# Antibody substitutions at the interface with a PadR family regulator

The target is a bacterial PadR family transcriptional regulator, or possibly one domain of it: MILVRKCSRQTLALLGALMEQPRTWQHGYELSKGTGLKSGTLYPILIRLSDQGLLDSRWKDAERPGRPPRHVYRLTGSGLALAREQVRVAAESGFGLRPIKAGER

The starting binder is an antibody Fv: VH: QITLKESGPTLVKPTQTLTLTCTFSGFSLSTDNVIISWIRQPPGKALEWLASIDADRPLGNNPSLKSRLTVTKDTSKNQVVLTMTNMDPVDTATYYCARSNVRLGPPFGLNIWGQGTLVTVSS VL: DIQMTQSPSSLSTSVGDRVTITCRASQDIEALLAWYQQKPGKAPKLLIYAASFLKSGVASRFSGSGSGTDFTFTISSLQPEDVATYFCQQSLTPELTFGQGTKLEIK

Predicted structure:
Amino acid sequence: MILVRKCSRQTLALLGALMEQPRTWQHGYELSKGTGLKSGTLYPILIRLSDQGLLDSRWKDAERPGRPPRHVYRLTGSGLALAREQVRVAAESGFGLRPIKAGER
Amino acid sequence: QITLKESGPTLVKPTQTLTLTCTFSGFSLSTDNVIISWIRQPPGKALEWLASIDADRPLGNNPSLKSRLTVTKDTSKNQVVLTMTNMDPVDTATYYCARSNVRLGPPFGLNIWGQGTLVTVSS
Amino acid sequence: DIQMTQSPSSLSTSVGDRVTITCRASQDIEALLAWYQQKPGKAPKLLIYAASFLKSGVASRFSGSGSGTDFTFTISSLQPEDVATYFCQQSLTPELTFGQGTKLEIK
């Protein structure tokens, strides 16, 4: 079933990065690198997804002792279902399946 | 309504141990992304972070005070407790507890603060 | 251990003036920086989170920008009620660190 509204290209890029390894917790830096989204664009989308219950987040200890924990992100079950549907819809229209280039949108 | 309130002694003698309690309502520490942080501010000076704790465990202590600080929780009482040993007059400050905003997802500083409690360390 | 260096330490200017305060992080903190206003005898009040996002209910004359290590806080047109001390704070890690503050006064 198609949702009421398609996601933006930036949101689709982020959903794609998160669903590529849906059980892996990812840092903001990794998501930024994988999507081409700068931090100022990335965090608003993460905030919105979290507010909608589509994103899990937690603190994760650094691999090196003595380094502070960092915040990491993963889709919820609902978020993964949405991501799969939005990617399917976008593939049918040819929209939003590539990393965002600098200066787009 | 979400609230935090600091309680404990307002006057402590040098070498004594300070115990401050942060009592909160309107949320549980087990709520995702909730972090309670202790921050102090000496009169007229900058804010200094002391310690943080989440539902699972303490998240760290200020390295310059590390051995003096213990943070614990009592989820049944909606409380987080800060213990600071070997108090000295330089530790005179207003002590705050504050909470991260968990409804927005990623960490965003501290959007809910207690009113603070002034702790004076003197003979 | 992320250090936050804030400048200037104090600033005196006139109502209606544009105010700019800067904050530098000792390492890349992405866009995870907050700005606080503190009036005497009160707890700090969060104004801006994630470098540029205005907290609900905060006046639109306040703004923030930057990412990485260099951040800017701006009051577009200073008002009398804006007399306060302003702090930046990194939120990348739970081991929070604050700038030393900027005391803002009106001439």
């Amino acid at each position: 079933m198609i949702l009421v509204r398609k996601c933006s290209r930036q949101t689709l890029a982020l959903l794609g990065a998160l669903m590529e390894q849906p059980r892996t917790w990812q840092h903001g830096y990794e998501l930024s690198k994988g999507t081409g989204l700068k931090s100022g664009t990335l965090y608003p989308i993460l905030i919105r997804l979290s507010d909608q219950g589509l994103l899990d987040s937690r603190w994760k200890d650094a691999e090196r002792p003595g380094r502070p924990p960092r915040h990491v992100y993963r889709l919820t079950g609902s978020g993964l279902a949405l991501a799969r549907e939005q990617v399917r819809v976008a593939a049918e229209s040819g929209f939003g399946l590539r990393p965002i280039k600098a200066g787009e949108r | 309504q979400i609230t935090l309130k600091e309680s404990g002694p307002t006057l402590v003698k040098p070498t004594q141990t300070l115990t401050l309690t942060c009592t909160f309502s309107g949320f549980s520490l087990s709520t995702d992304n909730v972090i309670i942080s202790w921050i102090r501010q000496p009169p007229g000076k900058a804010l200094e972070w002391l310690a943080s704790i989440d539902a699972d465990r303490p998240l760290g202590n200020n390295p310059s005070l590390k051995s003096r600080l213990t943070v614990t929780k009592d989820t049944s009482k909606n409380q987080v407790v800060l213990t600071m040993t070997n108090m000295d007059p330089v530790d005179t400050a207003t002590y705050y507890c504050a909470r991260s905003n968990v409804r927005l997802g990623p960490p965003f500083g501290l959007n809910i603060w207690g009113q603070g409690t002034l702790v004076t360390v003197s003979s | 251990d992320i250090q936050m260096t804030q400048s200037p330490s104090s600033l005196s200017t006139s109502v209606g003036d544009r105010v700019t305060i800067t904050c530098r992080a000792s390492q890349d903190i992405e866009a995870l920086l907050a700005w606080y206003q503190q009036k005497p005898g009160k707890a700090p009040k969060l104004l801006i989170y994630a470098a540029s996002f205005l907290k609900s209910g905060v006046a639109s004359r306040f703004s923030g920008s930057g990412s990485g290590t260099d951040f800017t806080f701006t009051i577009s047109s200073l008002q009398p009620e804006d007399v306060a001390t302003y702090f930046c704070q990194q939120s990348l890690t739970p081991e929070l660190t604050f700038g030393q503050g900027t005391k803002l006064e009106i001439k």

The site includes the target's helical residues Tyr43, Pro44, Leu46, Ile47, Ser50 and Asp51, its strand residues Asp56, Ser57, Trp59, Arg70, His71 and Tyr73, and its loop residues Asp61, Pro68 and Pro69. Antibody residues carry H: for the heavy chain or L: for the light chain, while target residues have no prefix. Numbering is sequential along each chain and follows no antibody scheme.

All structures and binding effects described here are computed predictions, and none has been measured. Each step is compared with the baseline, the best design up to that point, and a substitution is carried forward only where stated.

1. H:Pro107, in CDR-H3, rests against Trp59 and His71. What does H:P107A do? It is predicted to diminish binding. The variant cannot be placed reliably on the target, so its contacts are unknown. Alanine may be too small to fill the space that the proline ring occupies.

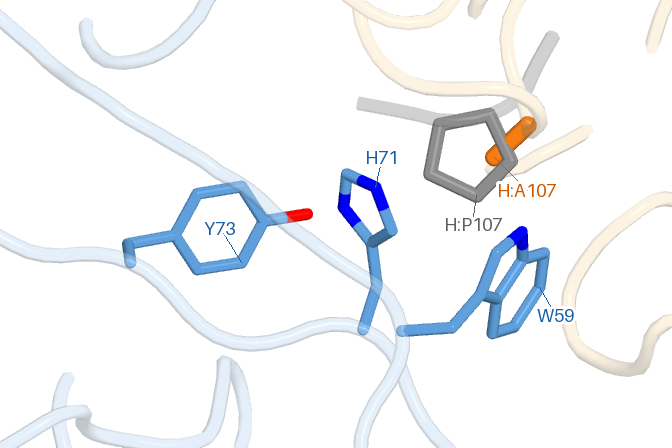
H:P107A is shown near Trp59, His71 and Tyr73, with the old side chain in gray, the new one in orange and target residues in blue. These views use one predicted model apiece and draw its polar contacts as dashes; the text follows the consensus of the predictions, so the two can differ.

2. In CDR-L1, L:Leu32 lies against Tyr43. How does the complex respond to L:L32F? Predicted affinity decreases sharply, and no dependable binding arrangement emerges. Aromatic rings can pack well together, but the space beside Tyr43 may not admit a side chain larger and more rigid than leucine.

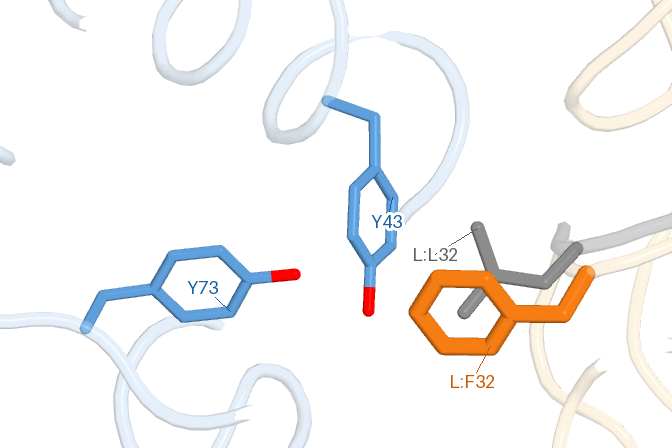
The L:L32F variant is laid onto the earlier design's pose, beside Tyr43 and Tyr73.

3. L:Leu92, in CDR-L3, leans on Arg70. What follows when L:L92E brings in a negative charge? The substitution is predicted to destabilize the complex severely. The modelled structure is too uncertain to show where the glutamate goes. Leucine probably supplies nonpolar packing along the arginine side chain, for which an opposite charge is a poor replacement.

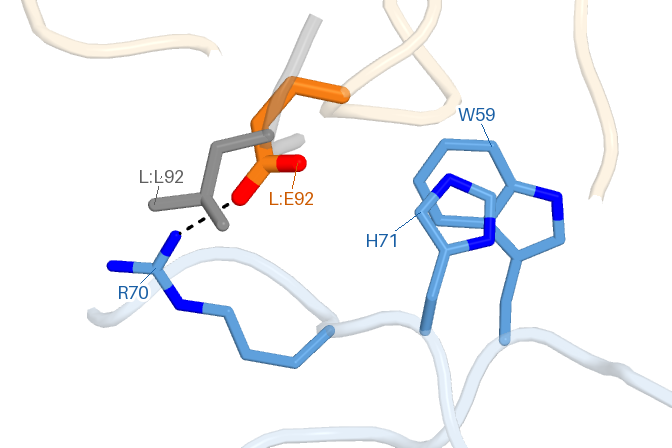
L:L92E appears with Trp59, Arg70 and His71.

4. How does L:L92W fare, putting a large aromatic group in place of the same leucine next to Arg70? Predicted binding is greatly reduced, again without a trustworthy structure. Tryptophan may be too bulky, which suggests that shape matters here as well as nonpolar character.

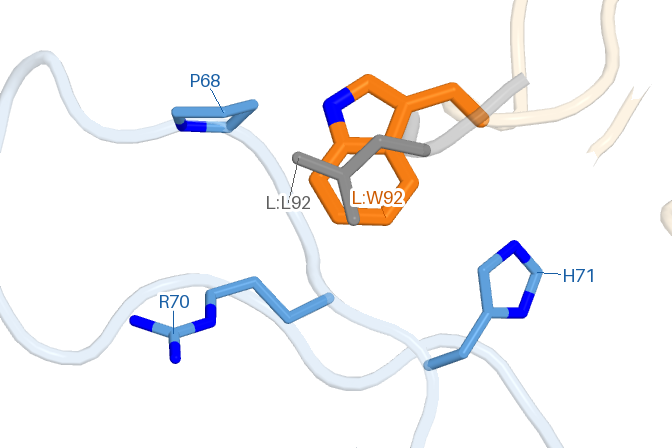
L:L92W is drawn with Pro68, Arg70 and His71.

5. H:Arg57, in CDR-H2, forms a salt bridge with Asp61. What is the effect of H:R57K? Predicted binding is essentially unchanged, and the baseline keeps arginine. Lysine makes the same salt bridge, so either long, positively charged side chain appears to serve.

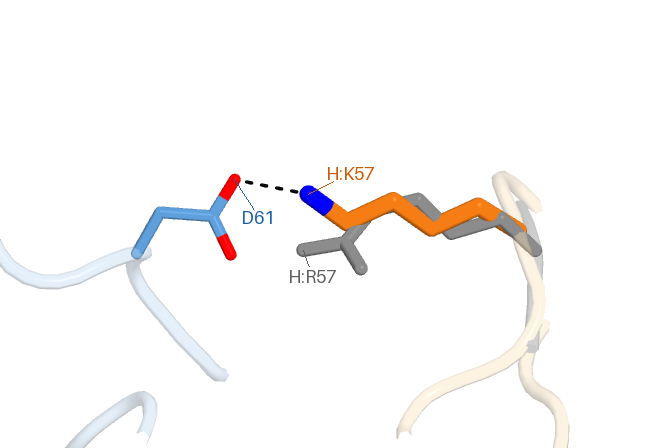
H:R57K is shown beside Asp61.

6. What happens if H:P107I replaces the proline against Trp59 and His71 with isoleucine? Predicted affinity decreases steeply. No reliable contacts can be assigned, but a bulky side chain that branches close to the backbone could crowd the target's rings or distort this part of CDR-H3.

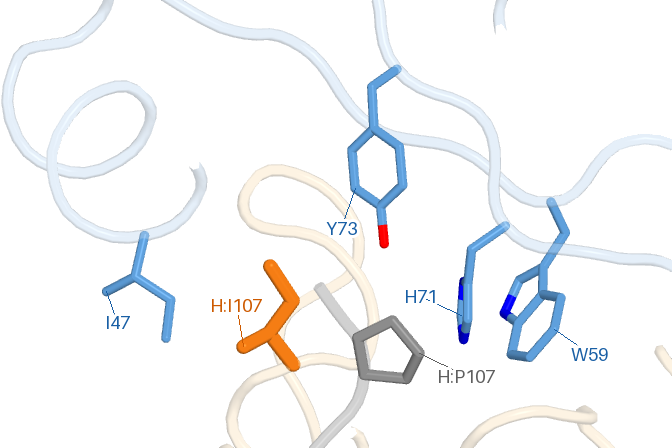
H:P107I appears among Ile47, Trp59, His71 and Tyr73.

7. L:L32D exchanges the leucine touching Tyr43 for a short, acidic residue. How does it compare with the baseline? It is predicted to diminish binding greatly, and the antibody's position becomes uncertain. Aspartate would give up nonpolar contact and be costly to shield from water. Together with step 2, this suggests a preference for a medium-sized aliphatic side chain.

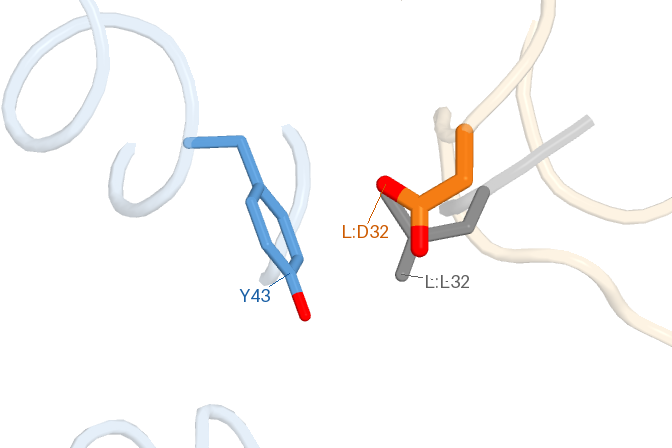
L:L32D is drawn next to Tyr43.

8. L:Pro94, in CDR-L3, sits against Trp59 and Pro69. What comes of L:P94A? It is predicted to boost binding strongly and enters the baseline. Alanine keeps both packing contacts and adds a hydrogen bond between its own backbone and that of Pro69. The likely explanation is that proline has no amide hydrogen to donate, whereas alanine provides one and still fits the space.

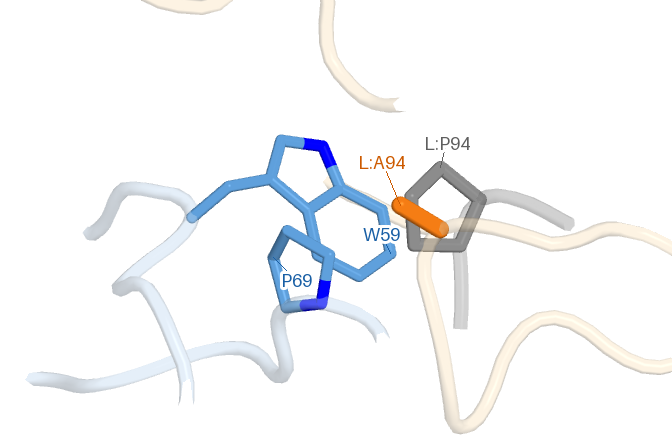
L:P94A is shown with Trp59 and Pro69.

9. In this baseline, H:Leu104 of CDR-H3 only grazes Ile47, Ser50 and Asp51. What does H:L104R change? Predicted affinity increases, and the substitution is carried forward. H:Arg104 lies against Asp56 and forms a salt bridge with it, while its backbone hydrogen-bonds to Ser50. Nearby, the backbone of H:Gly105 gains a hydrogen bond to Ser57, and H:Pro106 picks up packing against Tyr43 and Leu46. Pairing with the acidic strand residue probably helps seat the whole loop.

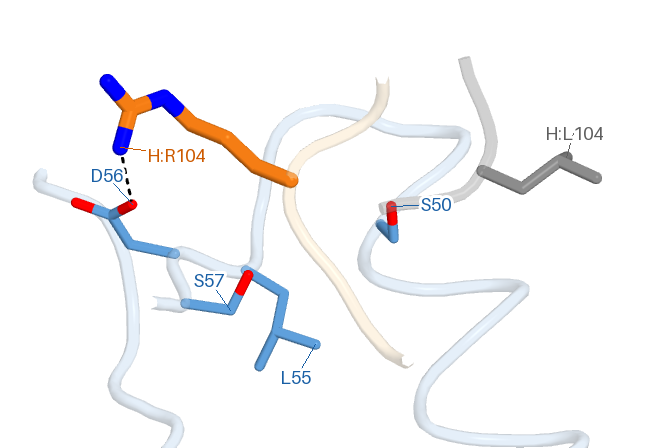
H:L104R appears with Ser50, Leu55, Asp56 and Ser57, with the unsubstituted binder laid onto the variant's pose.

10. H:Asp32, in CDR-H1, has no persistent contact with the target. Does H:D32S make a difference? Predicted binding stays about the same, so the substitution is not kept. Serine finds no lasting partner either, and the charge at this position seems to matter little.

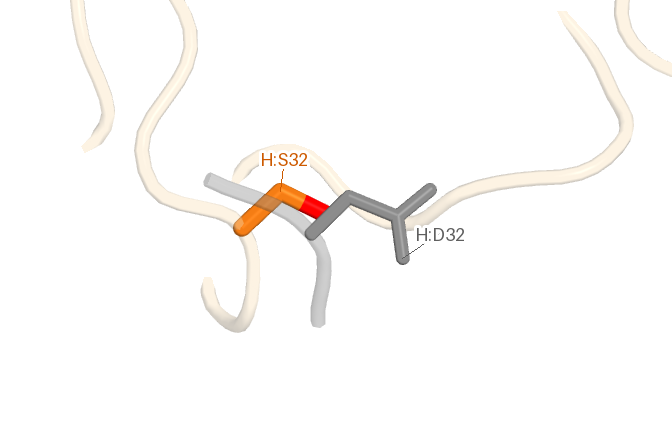
H:D32S is shown with no target residue close enough to be drawn.

11. L:Leu92 still rests on Arg70. What is the result of L:L92D in the current baseline? Predicted binding is reduced. Aspartate nevertheless forms a salt bridge with Arg70 and a hydrogen bond to His27. In addition, L:Glu30 gains contact with Gly28 and a hydrogen bond to the Tyr29 backbone, while L:Ala31 loses contact with Ser39. The new bonds do not explain the outcome, though they may fail to repay the loss of leucine's packing and the cost of stripping water from a carboxylate.

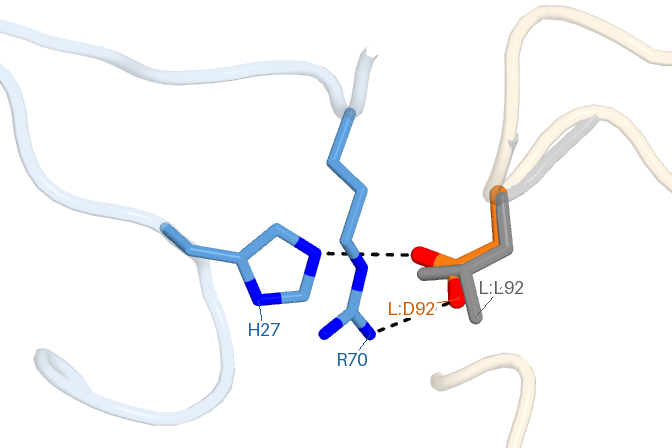
L:L92D is drawn with His27 and Arg70.

12. H:Pro106, in CDR-H3, nestles among Tyr43, Leu46, Ile47 and Tyr73. How does H:P106R affect the complex? It is predicted to destabilize it. Arginine leaves that hydrophobic cluster and merely brushes Ser50 and Asp51. The backbone hydrogen bond from H:Gly105 to Ser57 disappears, as does the contact of H:Pro107 with Trp59. A long, charged side chain seems unsuited to this patch and probably shifts its neighbours.

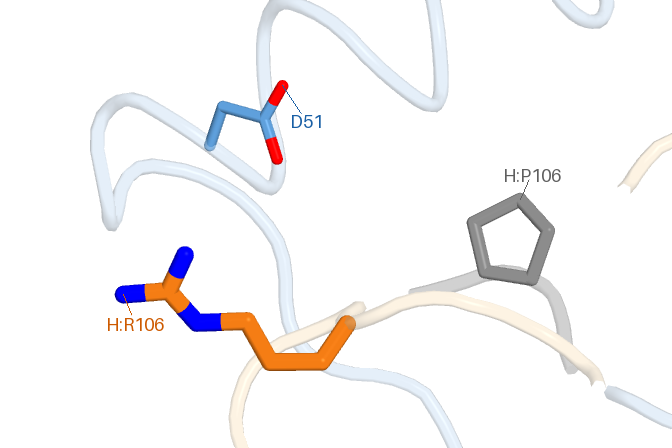
H:P106R is shown near Asp51, with the unsubstituted binder laid onto the variant's pose.

13. H:Arg57 now hydrogen-bonds to the Trp59 backbone as well as pairing with Asp61. What happens with H:R57Q? Predicted affinity decreases. Glutamine, which is polar but neutral, holds no consistent contact with the target. Since lysine is tolerated in step 5, the important feature is probably a positive charge that can reach Asp61.

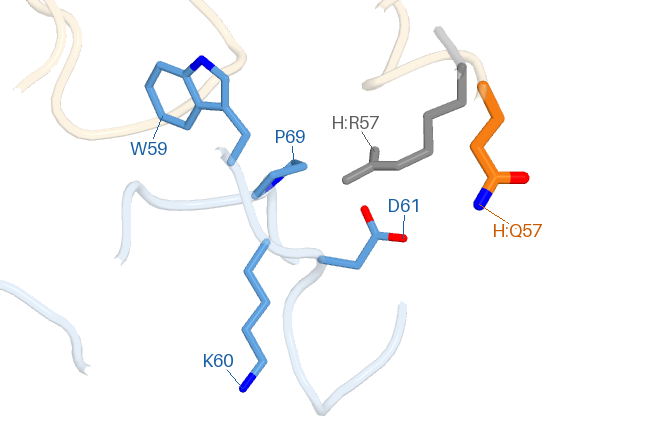
H:R57Q appears with Trp59, Lys60, Asp61 and Pro69.

14. H:Arg103, in CDR-H3, makes a salt bridge with Asp51. Where does H:R103K leave the design? Predicted binding is about unchanged, and arginine stays. Lysine makes only glancing contact with Ser50 and Asp51, so the original salt bridge appears to contribute little.

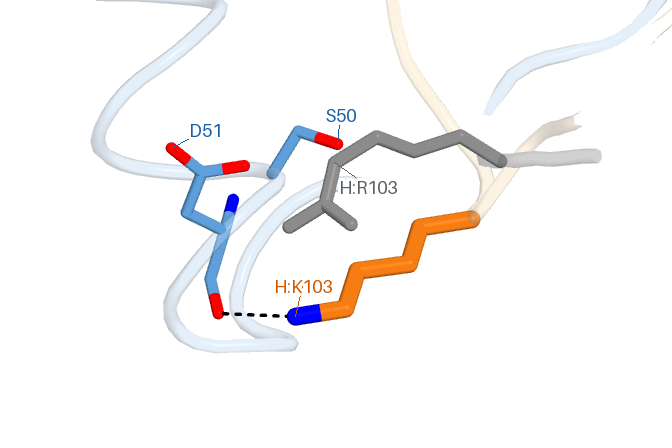
H:R103K is drawn beside Ser50 and Asp51.

15. H:Phe108, in CDR-H3, touches Ile47 in the starting design but has no stable target contact in the present baseline. What does H:F108R do? It is predicted to stabilize the complex and joins the baseline. Arginine lies along Ile47, hydrogen-bonds to Ser50 and forms a salt bridge with Asp51. H:Arg104 also gains a hydrogen bond to the Ser57 backbone, and L:Ala50 meets Ile47. Arginine's nonpolar stem and charged tip plausibly match a helix face that runs from hydrophobic to acidic.

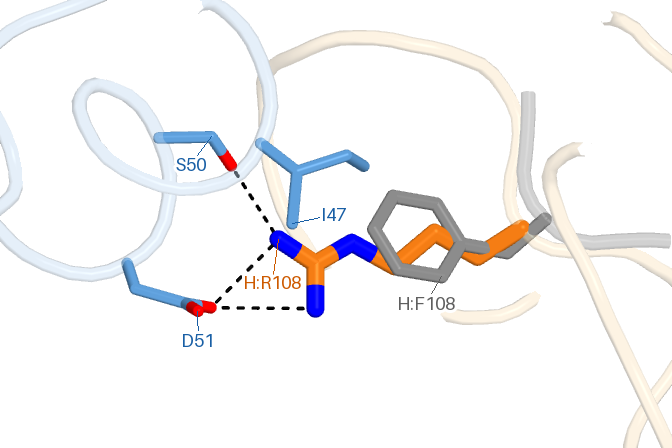
H:F108R is shown with Ile47, Ser50 and Asp51.

16. H:Pro107 continues to contact Trp59 and His71. How does the polar substitution H:P107N fare? Predicted affinity holds roughly level, and proline is retained. Asparagine packs against His71 but no longer against Trp59. Its size may suit the space better than that of alanine or isoleucine, although those are tested on the starting design, and this baseline may simply be more forgiving.

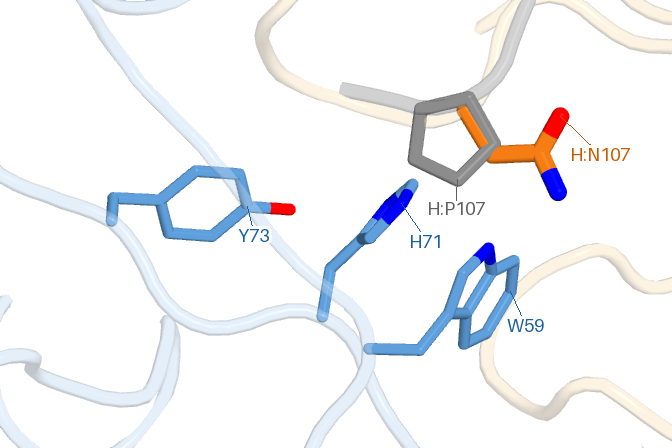
H:P107N appears with Trp59, His71 and Tyr73.

17. What follows from H:P106L, which puts leucine where proline meets Tyr43, Leu46, Ile47 and Tyr73? Predicted binding is reduced, so the baseline stands. Leucine reaches the same residues, but H:Arg104 loses its hydrogen bond to the Ser57 backbone, H:Gly105 loses its backbone hydrogen bond to His71, and H:Pro107 parts from Trp59. Proline's compact, rigid ring probably holds the loop in the shape those neighbours need.

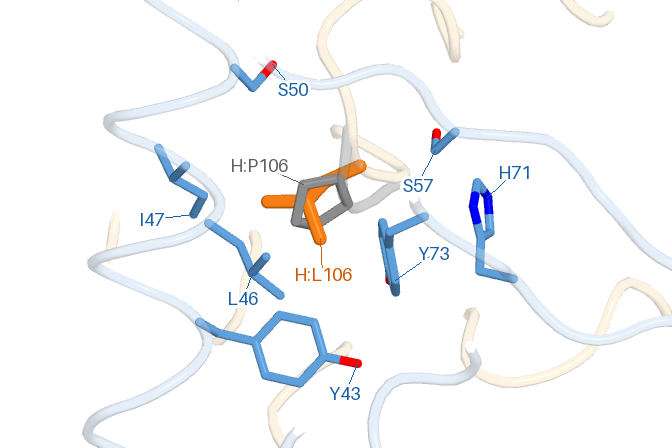
H:P106L is drawn with Tyr43, Leu46, Ile47, Ser57, His71 and Tyr73.

The best design in the series combines L:P94A, H:L104R and H:F108R, and its predicted binding is greatly improved over the start: VH: QITLKESGPTLVKPTQTLTLTCTFSGFSLSTDNVIISWIRQPPGKALEWLASIDADRPLGNNPSLKSRLTVTKDTSKNQVVLTMTNMDPVDTATYYCARSNVRRGPPRGLNIWGQGTLVTVSS VL: DIQMTQSPSSLSTSVGDRVTITCRASQDIEALLAWYQQKPGKAPKLLIYAASFLKSGVASRFSGSGSGTDFTFTISSLQPEDVATYFCQQSLTAELTFGQGTKLEIK

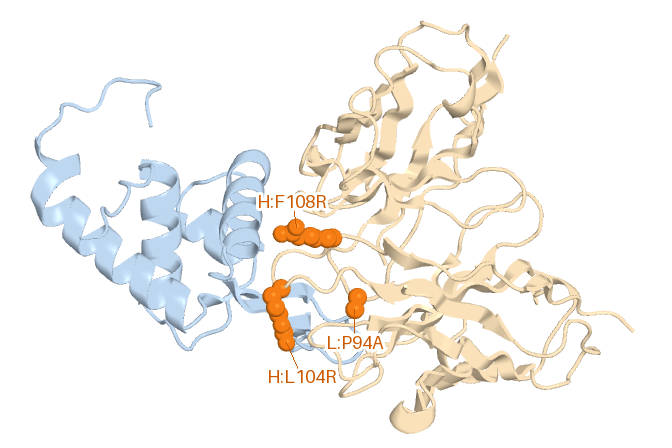
The whole final complex is shown with the target in pale blue, the binder in pale orange and the side chains that differ from the start as orange spheres.

Against this target, the predictions favor a closely fitted nonpolar core. H:Pro106 fills the patch formed by Tyr43, Leu46, Ile47 and Tyr73, while H:Pro107 meets Trp59 and His71, a position where asparagine is also tolerated in the final background. Leucine is the preferred residue among those tried at L:32, against Tyr43, and at L:92, against Arg70. At L:94 they favor a small residue whose backbone can hydrogen-bond to Pro69. H:Ile35, H:Leu59, L:Glu30, L:Tyr49 and L:Phe53 also line the modelled interface, though no step varies them.

Around that core, the predictions favor long, positively charged side chains facing the target's aspartates: arginine or lysine at H:57 for Asp61, arginine at H:104 for Asp56, and arginine at H:108 for Asp51. They argue against removing the charge at H:57, placing acidic or bulky aromatic residues at L:32 or L:92, using alanine or isoleucine at H:107, and replacing H:Pro106 with a longer side chain. In this series, a new salt bridge is predicted to help where the old residue makes little contact, but not where it displaces established packing.